# Designing an antibody against a GIY-YIG domain

An arginine sits in the middle of a loop on our target, a GIY-YIG domain-containing protein from the Parcubacteria group. Its side chain offers a binder both a charged tip for hydrogen bonding and a long stem to pack against.

Target sequence: MIYYVYVLKSERDGKRYIGITKNVNVRLKDHNRGKVRSTYKRQPLKLLYQEEYATTGEAKNRERYLKSGAGREWLDRRSIK

Starting antibody Fv: VH: QVQLVQSGAEVKKPGSSVKVSCKASGGTFNYFYFSWVRQAPGQGLEWMGWIGPGDGDTNYAQKFQGRVIITADESSNTAYMELNSLKSEDTAVYYCAKSDEGSIDDDPNDPGSAFDIWGQGTMVTVSS VL: DIVLTQTPLSLPVSLGDQASISCRSSQSLLDSDGKYYFHWYLQKPGQSPKLLIYKVSNRASGVPDRFSGSGSGTDFTLKISRVEAEDLGVYFCSQIGDGFRTTFGAGTKLELK

Predicted structure:
């Protein structure tokens, strides 16, 4: 079972969104169909970055990091914005 | 473990306003969506609206649009519901309930948008 | 707007009975993502509602396996295989639609004969 931590950019507000899914393509469509509560007013969204993990625990740990101040700096340094 | 503790019962006159608080403990407040749901005596559940984490995005049921204001204060881990222009029909128990931002799509152990934790309720009585 | 119709509104039972509660939607609840955002809540006398079944068939934490949920399209069912005294109360179905707006059914009161 593969889990993806993914990073989107909202074209409306220019800010990132970070989430977890088993299928990035399907989940991106969900975002752009208004089916994700945190982003339904932020459409359109585009994919910036993704990573693979074997477990939900690993994926959740990474999501938490990327949502932190240190994670924001990590993304900025790599120009994932 | 997440708990939601609401402010105490209130008695109000018609035309006044009430503001009910819902303090969260445990878990991560920035990930919670808070809904307010009321129940008039002997009646069913009526959803009033929700507030999201971070930017304070809201959505209100049409019936309450213009009378309800839902807010949140991250520094105190507290959500609020204010109902204005009170009428006797607004006499009810007011509940806060939380859901998460979103779930991993295929995780059957994640309640997702369901209200998995509820406050104890706040009785608001509106009488002349 | 989506209307949820629960039947029956009152369900008298003896302890140990099987019980079945129906919730019917005015339109299909199958979302474009292939999922149902449909949940059941139990409100015991004098208490707040509590999540019972989420996403049609998943039991919430601490919910005994005598509770089961099923359904698709417009028709959803909650079953209790053997009613216990602690199961008495009002059962509400709910759905979450556009704008993440919630609608509740009117409730089914499970009560002793």
């Amino acid at each position: 079972m593969i889990y993806y931590v993914y990073v989107l950019k909202s074209e409306r507000d220019g800010k990132r969104y970070i989430g977890i899914t088993k299928n990035v393509n399907v989940r991106l469509k969900d975002h752009n169909r208004g089916k994700v509560r945190s982003t339904y007013k932020r459409q359109p969204l585009k994919l910036l970055y993704q990573e693979e993990y074997a477990t939900t625990g690993e994926a959740k740990n990474r999501e938490r990091y990327l949502k932190s101040g240190a994670g924001r700096e990590w993304l900025d340094r790599r120009s994932i914005k | 473990q997440v708990q939601l503790v609401q402010s105490g019962a209130e008695v109000k006159k018609p035309g006044s306003s009430v503001k009910v608080s819902c303090k969260a403990s445990g878990g991560t407040f920035n990930y919670f969506y808070f809904s307010w749901v009321r129940q008039a005596p002997g009646q069913g559940l009526e959803w009033m609206g929700w507030i999201g984490p971070g930017d304070g995005d809201t959505n209100y049921a049409q019936k309450f649009q213009g009378r309800v204001i839902i807010t949140a204060d991250e520094s105190s881990n507290t959500a609020y519901m204010e109902l204005n222009s009170l009428k006797s029909e607004d006499t009810a128990v007011y509940y806060c309930a939380k859901s998460d931002e979103g779930s991993i799509d295929d995780d059957p152990n994640d309640p997702g948008s369901a209200f998995d934790i509820w406050g104890q309720g706040t009785m608001v009585t509106v009488s002349s | 707007d989506i209307v949820l119709t629960q039947t029956p509104l009152s369900l008298p039972v003896s302890l140990g009975d099987q019980a079945s509660i129906s919730c019917r939607s005015s339109q299909s609840l199958l979302d474009s993502d292939g999922k149902y955002y449909f949940h059941w809540y139990l409100q015991k006398p004098g208490q707040s509602p509590k999540l019972l079944i989420y996403k049609v068939s998943n039991r919430a934490s601490g919910v005994p396996d005598r509770f089961s949920g099923s359904g698709s399209g417009t028709d959803f069912t909650l079953k209790i295989s053997r009613v216990e005294a602690e199961d008495l109360g009002v059962y509400f179905c709910s759905q979450i639609g556009d704008g993440f707006r919630t609608t509740f059914g009117a409730g089914t009161k499970l009560e002793l004969k």

Numbering runs sequentially along each chain. All structures and binding outcomes here are predictions from modelled complexes, not measurements.

That arginine is target Arg37, and its neighbours include Lys35, Tyr40 and Lys41. Heavy-chain Tyr33 and Trp50 rest against it, as does light-chain Phe100. Nearby, the target presents a strand carrying Ile20 and Thr21, and a helix carrying Val26, Arg27 and Asp30. Each variant is compared with its parent, the best design up to that point.

## Light-chain Phe100Tyr

Light-chain Phe100, in CDR-L3, lies against target Lys35, Val36, Arg37 and Tyr40. Swapping it for tyrosine is predicted to weaken binding, so the parent stays. The variant yields no reliable bound structure, which leaves the cause uncertain, but this snug spot may not accommodate an added hydroxyl.

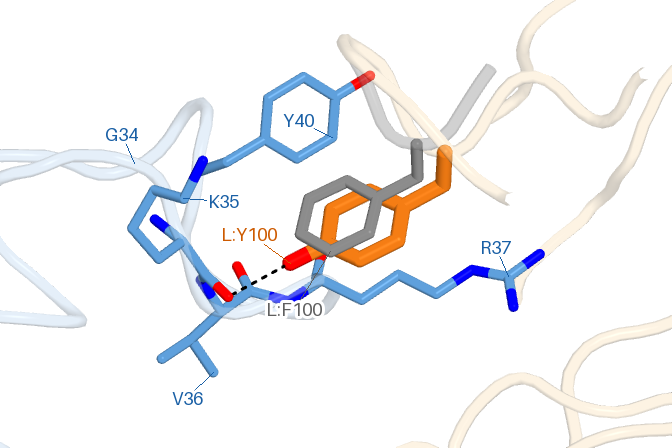
Light-chain Phe100Tyr, with the old side chain in gray, the new one in orange and target residues 34–37 and Tyr40 in blue. In every panel, a dashed line is a polar contact in that particular model; the text counts only contacts that most of the models share.

## Heavy-chain Ser103Thr

Heavy-chain Ser103, in CDR-H3, only grazes target Ile20. With threonine here, predicted affinity is about the same, and the swap is not kept. Threonine makes no lasting contact, so its extra methyl apparently finds nothing to do.

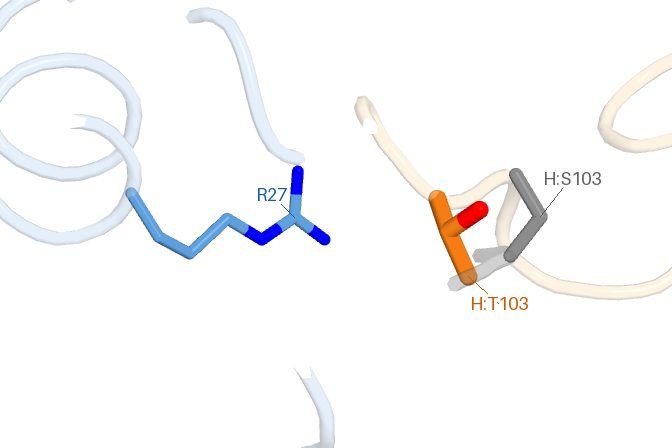
Heavy-chain Ser103Thr near target Arg27.

## Heavy-chain Ile104Met

Heavy-chain Ile104 nestles against target Tyr3, Ile20 and Thr56. Methionine leaves the modelled interaction essentially unchanged, and the parent stands. The flexible new side chain holds no consistent contact, suggesting that isoleucine's packing is not essential.

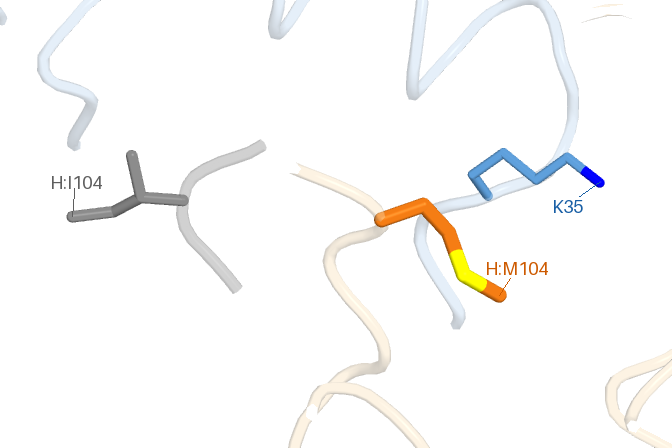
Heavy-chain Ile104Met and target Lys35, with the old binder overlaid on the new pose.

## Light-chain Asp33Tyr

Light-chain Asp33, in CDR-L1, sits near the like charge of target Asp30. Tyrosine brings no clear predicted gain or loss and is set aside. Its ring meets target Val26, Lys29, Asp30 and Arg33, but heavy-chain Tyr33 and Ser99 lose hydrogen bonds to target Ser38 and Arg37. The changes may cancel out.

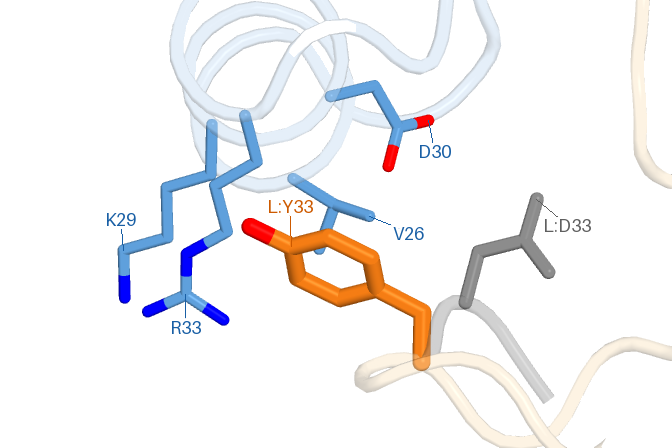
Light-chain Asp33Tyr beside target Val26, Lys29, Asp30 and Arg33.

## Light-chain Leu29Gln

Light-chain Leu29 has no regular contact with the target. Predicted affinity increases with glutamine, and this variant becomes the parent.

Glutamine makes no steady contact either. Elsewhere, light-chain Tyr37 gains a hydrogen bond to the backbone of target Lys35, and heavy-chain Asp105 no longer crowds target Asp30, though some other contacts disappear. The benefit is probably indirect, perhaps a change in how the loops sit.

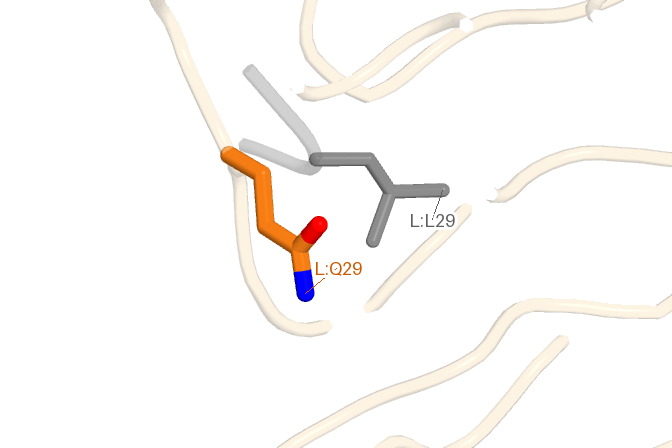
Light-chain Leu29Gln, with the old binder overlaid on the new pose and no target residue close enough to draw.

## Heavy-chain Ser103Tyr + light-chain Phe100Gly

Heavy-chain Ser103 now has no stable target contact, while light-chain Phe100 still spans target Lys35 through Arg37, plus Tyr40. The pair is a predicted loss and is dropped. No dependable pose emerges. Removing such a well-packed ring is the natural suspect, but the two swaps cannot be separated.

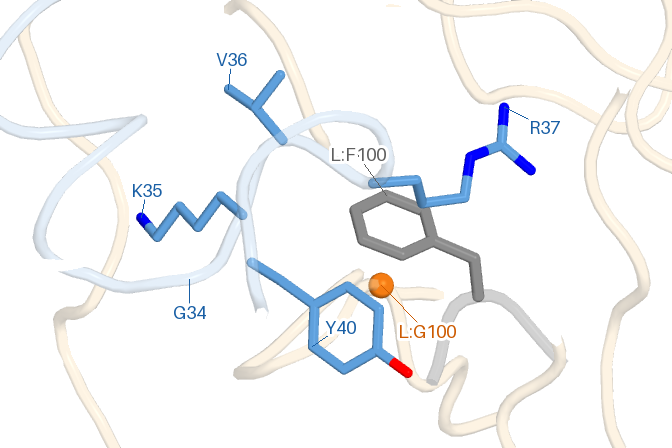
Light-chain Phe100Gly beside target residues 34–37 and Tyr40.

## Heavy-chain Asp105Pro + light-chain Asp33Phe

Heavy-chain Asp105 forms a salt bridge with target Arg27, and light-chain Asp33 now rests against target Lys35. With both swapped, the modelled interaction gets stronger, giving a new parent.

Proline packs against target Arg27, and phenylalanine covers target Asn23, Val26 and Arg27. Light-chain Ser32 also gains a hydrogen bond to target Arg33. Nonpolar contact with the helix may outweigh an exposed salt bridge, although this variant cannot credit either swap alone.

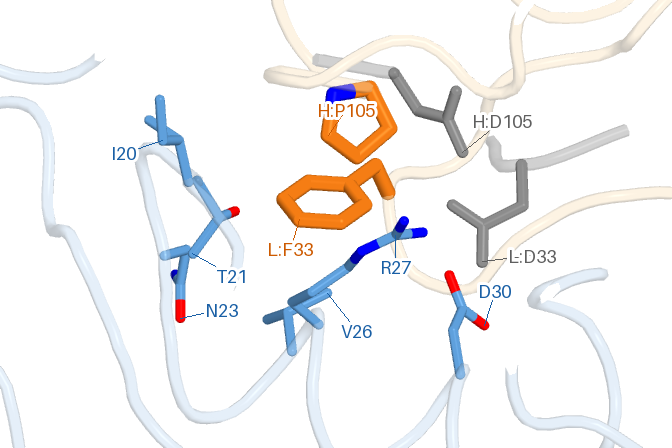
Heavy-chain Asp105Pro + light-chain Asp33Phe near target Asn23, Val26, Arg27 and Asp30, with the old binder overlaid on the new pose.

## Heavy-chain Asp57Ser + light-chain Phe33Asp

Heavy-chain Asp57, in CDR-H2, makes a salt bridge with target Lys41, while light-chain Phe33 lies on target Asn23, Val26 and Arg27. Predicted affinity decreases with these swaps, and neither is kept. Serine loses hold of the lysine, and aspartate falls back toward target Lys35, close to the negative charge of target Asp30. Either change could be responsible.

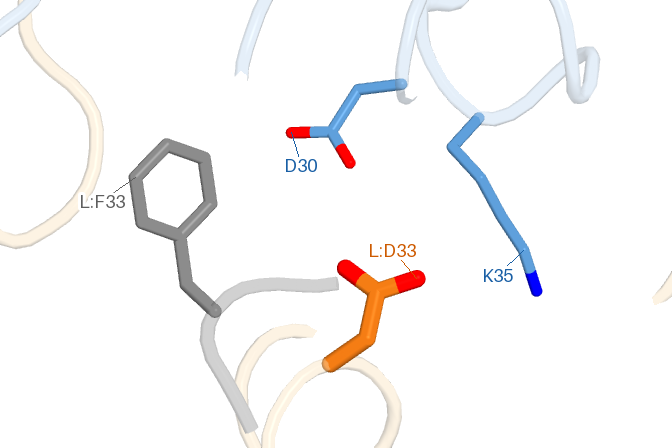
Light-chain Phe33Asp near target Asp30 and Lys35, with the old binder overlaid on the new pose.

## Heavy-chain Trp50Val

Heavy-chain Trp50 presses against target Arg37 and Tyr40. Valine is predicted to weaken binding sharply, so tryptophan stays. The small side chain only brushes the arginine and loses the tyrosine altogether. A broad aromatic face suits both partners, and being hydrophobic does not seem to be enough.

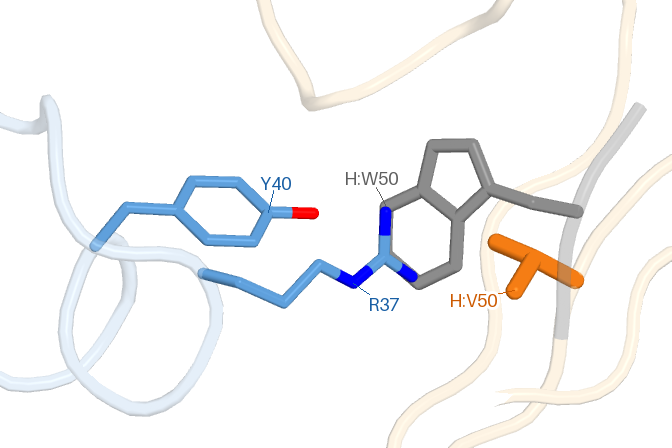
Heavy-chain Trp50Val beside target Arg37 and Tyr40.

## Heavy-chain Asp57Tyr

Here heavy-chain Asp57, the salt-bridge partner of target Lys41, changes by itself. The modelled interaction gets weaker with tyrosine, and the parent is retained. The ring packs against target Lys41 and Arg42 but cannot pair with their charges. As serine also appeared in a losing variant, the negative charge is probably what counts.

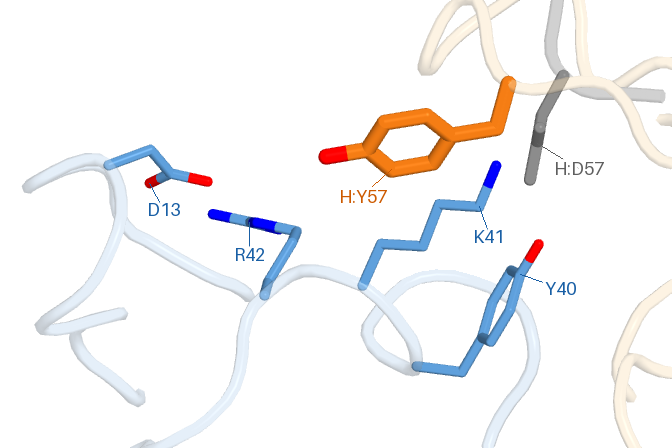
Heavy-chain Asp57Tyr near target Tyr40, Lys41 and Arg42.

## Heavy-chain Ser103Asp

In this parent, heavy-chain Ser103 lightly touches target Ile20. Aspartate makes little difference to predicted affinity and is not adopted. It keeps that faint contact and forms no salt bridge, so its charge appears to go unused.

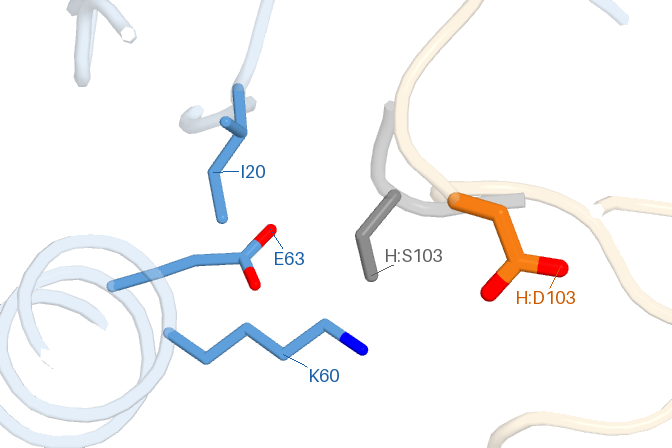
Heavy-chain Ser103Asp near target Ile20, Lys60 and Glu63.

## Heavy-chain Glu101Gln + Pro105Tyr

Heavy-chain Glu101 skims target Val36 and Arg37, and heavy-chain Pro105 leans on target Arg27. The result is a large predicted loss, and both swaps are discarded.

Tyrosine still packs against target Arg27, glutamine just reaches target Lys67, and heavy-chain Asp106 loses a backbone hydrogen bond to target Lys22. These modest changes hardly explain the size of the drop. Losing a negative charge near a basic loop could matter, as could losing proline's rigidity.

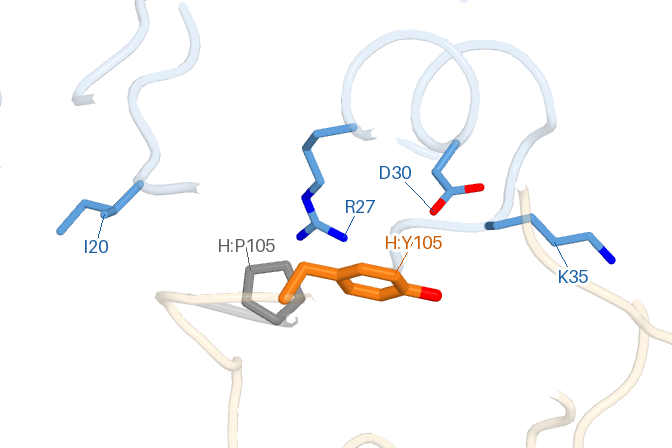
Heavy-chain Pro105Tyr near target Ile20, Arg27, Asp30 and Lys35.

## Heavy-chain Ser103Phe + light-chain Leu30Asp

Both old residues are peripheral: heavy-chain Ser103 grazes target Ile20, and light-chain Leu30 grazes target Arg33 and Lys35. Predicted binding holds level, so the parent carries on. Phenylalanine only brushes target Ile20 and Arg27, and aspartate forms no salt bridge with its basic neighbours. Neither seems to engage enough to matter.

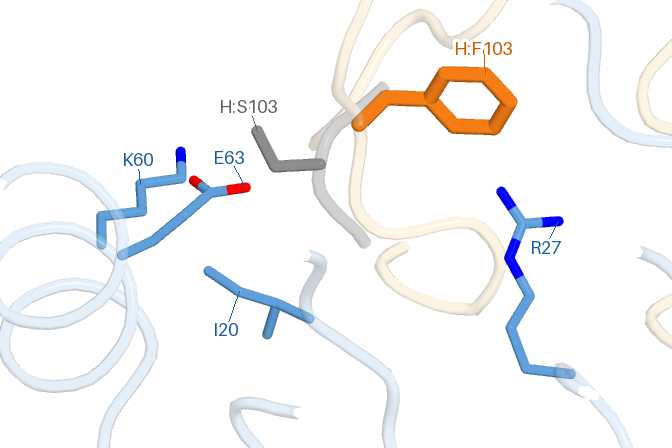
Heavy-chain Ser103Phe near target Ile20, Arg27, Lys60 and Glu63.

## Light-chain Leu30Asn

Light-chain Leu30, at the fringe of target Arg33 and Lys35, now changes alone. Asparagine is predicted to strengthen binding and joins the parent. It makes the same marginal contacts, so they do not account for the gain. An effect on the shape of CDR-L1 is one possibility.

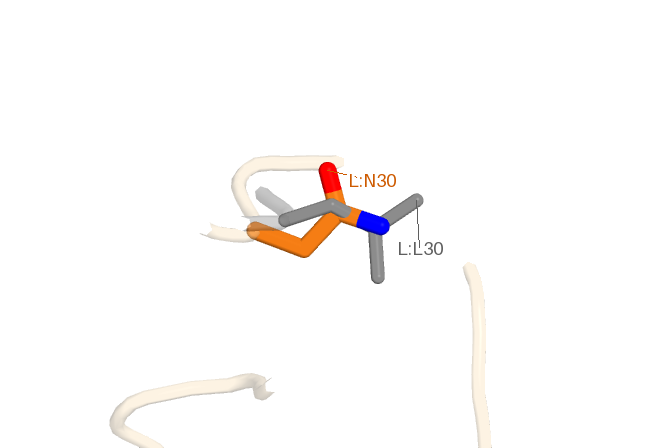
Light-chain Leu30Asn, with no target residue close enough to draw.

## Light-chain Phe33Asp

Light-chain Phe33 covers target Asn23, Val26 and Arg27. On its own, the return to aspartate decreases predicted affinity, and phenylalanine remains.

Aspartate again ends up against target Lys35 and near target Asp30, and light-chain Gln29 loses a hydrogen bond it had acquired to that lysine. This isolates a contribution from phenylalanine, likely through packing on the helix without adding a like charge. Since tyrosine sat differently and gave no gain in an earlier parent, the ring's placement and surroundings probably matter too.

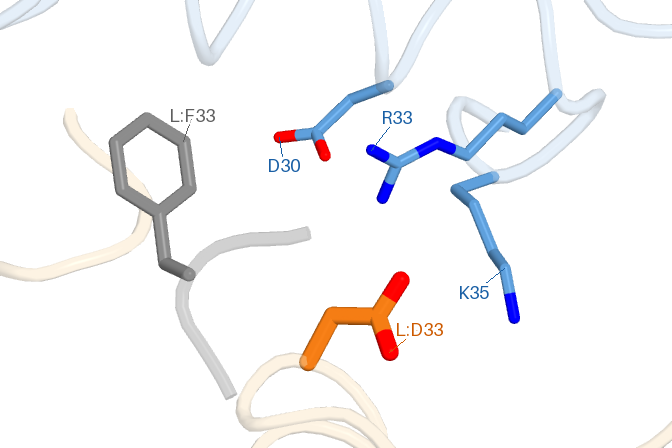
Light-chain Phe33Asp near target Asp30, Arg33 and Lys35, with the old binder overlaid on the new pose.

## Light-chain Asn30Trp

Light-chain Asn30 makes only glancing contact with target Arg33 and Lys35. Tryptophan produces a predicted loss and is not carried forward. It finds no stable partner, while light-chain Gln29 and Ser32 lose hydrogen bonds to target Lys35 and Asp30. Its bulk may unsettle the loop.

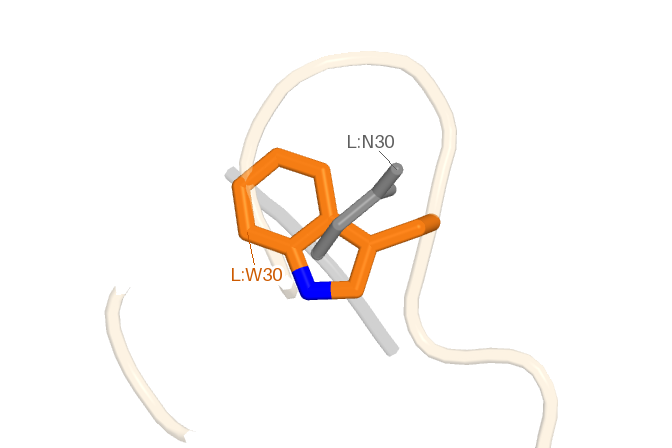
Light-chain Asn30Trp, with no target residue close enough to draw.

## Heavy-chain Glu101Asp + light-chain Gln29Tyr

Heavy-chain Glu101 now packs against target Arg37 and hydrogen-bonds to its backbone, while light-chain Gln29 hydrogen-bonds to target Lys35. The modelled interaction is about as strong after both swaps, so the parent is unchanged. Aspartate keeps glutamate's contacts and adds a salt bridge to the arginine, and tyrosine trades the hydrogen bond for packing on the lysine. The effects may be small or may offset each other.

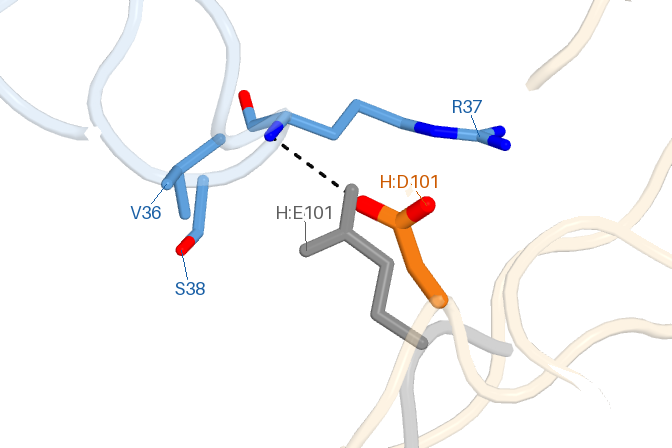
Heavy-chain Glu101Asp beside target Val36, Arg37 and Ser38.

## Heavy-chain Ile104Leu + Ser113Asn

Heavy-chain Ile104 contacts target Tyr3, Ile20, Thr56 and Lys60, whereas heavy-chain Ser113 just reaches target Arg37. Together the swaps give a predicted gain, and both are kept.

Leucine settles on target Ile20 and Thr21, asparagine stays at the edge of the arginine, and heavy-chain Pro105 comes off target Arg27. Leucine may fit the strand better, but the contacts offer no clear explanation and neither swap is tested alone.

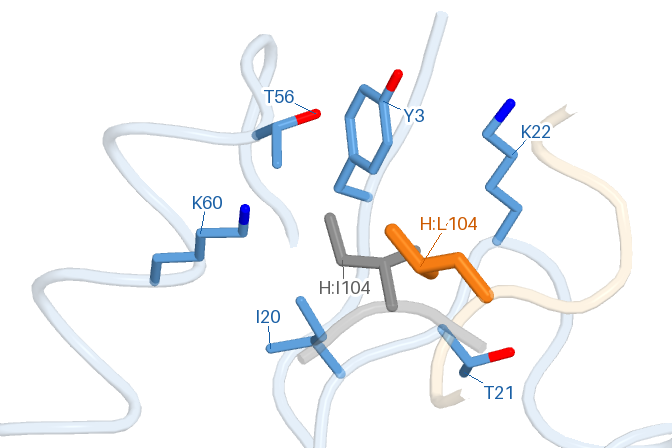
Heavy-chain Ile104Leu among target Tyr3, Ile20, Thr21, Lys22, Thr56 and Lys60.

## The best design

That last variant is the best overall. It carries heavy-chain Ile104Leu + Asp105Pro + Ser113Asn and light-chain Leu29Gln + Leu30Asn + Asp33Phe. Its predicted binding is far stronger than that of the starting antibody, and its interface is modelled with confidence.

Final sequence: VH: QVQLVQSGAEVKKPGSSVKVSCKASGGTFNYFYFSWVRQAPGQGLEWMGWIGPGDGDTNYAQKFQGRVIITADESSNTAYMELNSLKSEDTAVYYCAKSDEGSLPDDPNDPGNAFDIWGQGTMVTVSS VL: DIVLTQTPLSLPVSLGDQASISCRSSQSQNDSFGKYYFHWYLQKPGQSPKLLIYKVSNRASGVPDRFSGSGSGTDFTLKISRVEAEDLGVYFCSQIGDGFRTTFGAGTKLELK

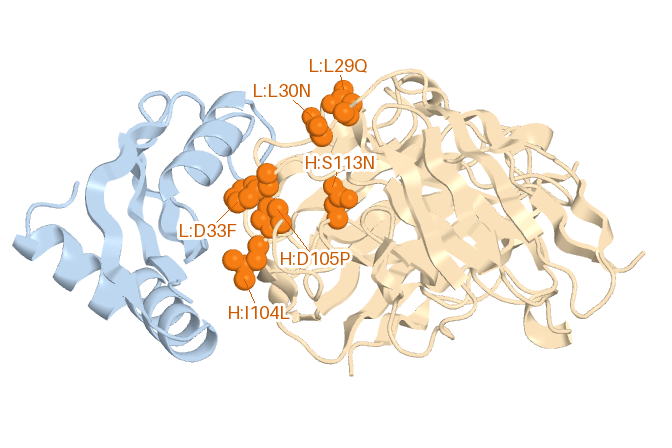
The final complex, with the target in pale blue, the binder in pale orange and side chains that differ from the start as orange spheres.

## What this target wants

Above all, the predictions favor aromatic side chains around target Arg37 and Tyr40: tryptophan at heavy-chain 50 and phenylalanine at light-chain 100. Heavy-chain Tyr33 and Ser99 also contact the arginine, though neither is varied. Acidic residues suit this basic loop, with aspartate at heavy-chain 57 pairing with target Lys41, and glutamate or possibly aspartate at heavy-chain 101 meeting target Arg37.

Away from the loop, they favor phenylalanine at light-chain 33 against target Val26 and Arg27. Polar amides do well at light-chain 29 and 30, perhaps indirectly, while light-chain Ser32 hydrogen-bonds to target Asp30 and Arg33. Heavy-chain Leu104, Pro105 and Asn113 are supported only in combination with other swaps, and no replacement at heavy-chain 103 shows a benefit.

The changes to avoid, by these predictions, are shrinking heavy-chain Trp50, adding a hydroxyl to light-chain Phe100, removing the charge at heavy-chain 57, and combining heavy-chain Glu101Gln + Pro105Tyr. In the light chain, tryptophan at 30 is disfavored, as is aspartate at 33, where it sits close to target Asp30.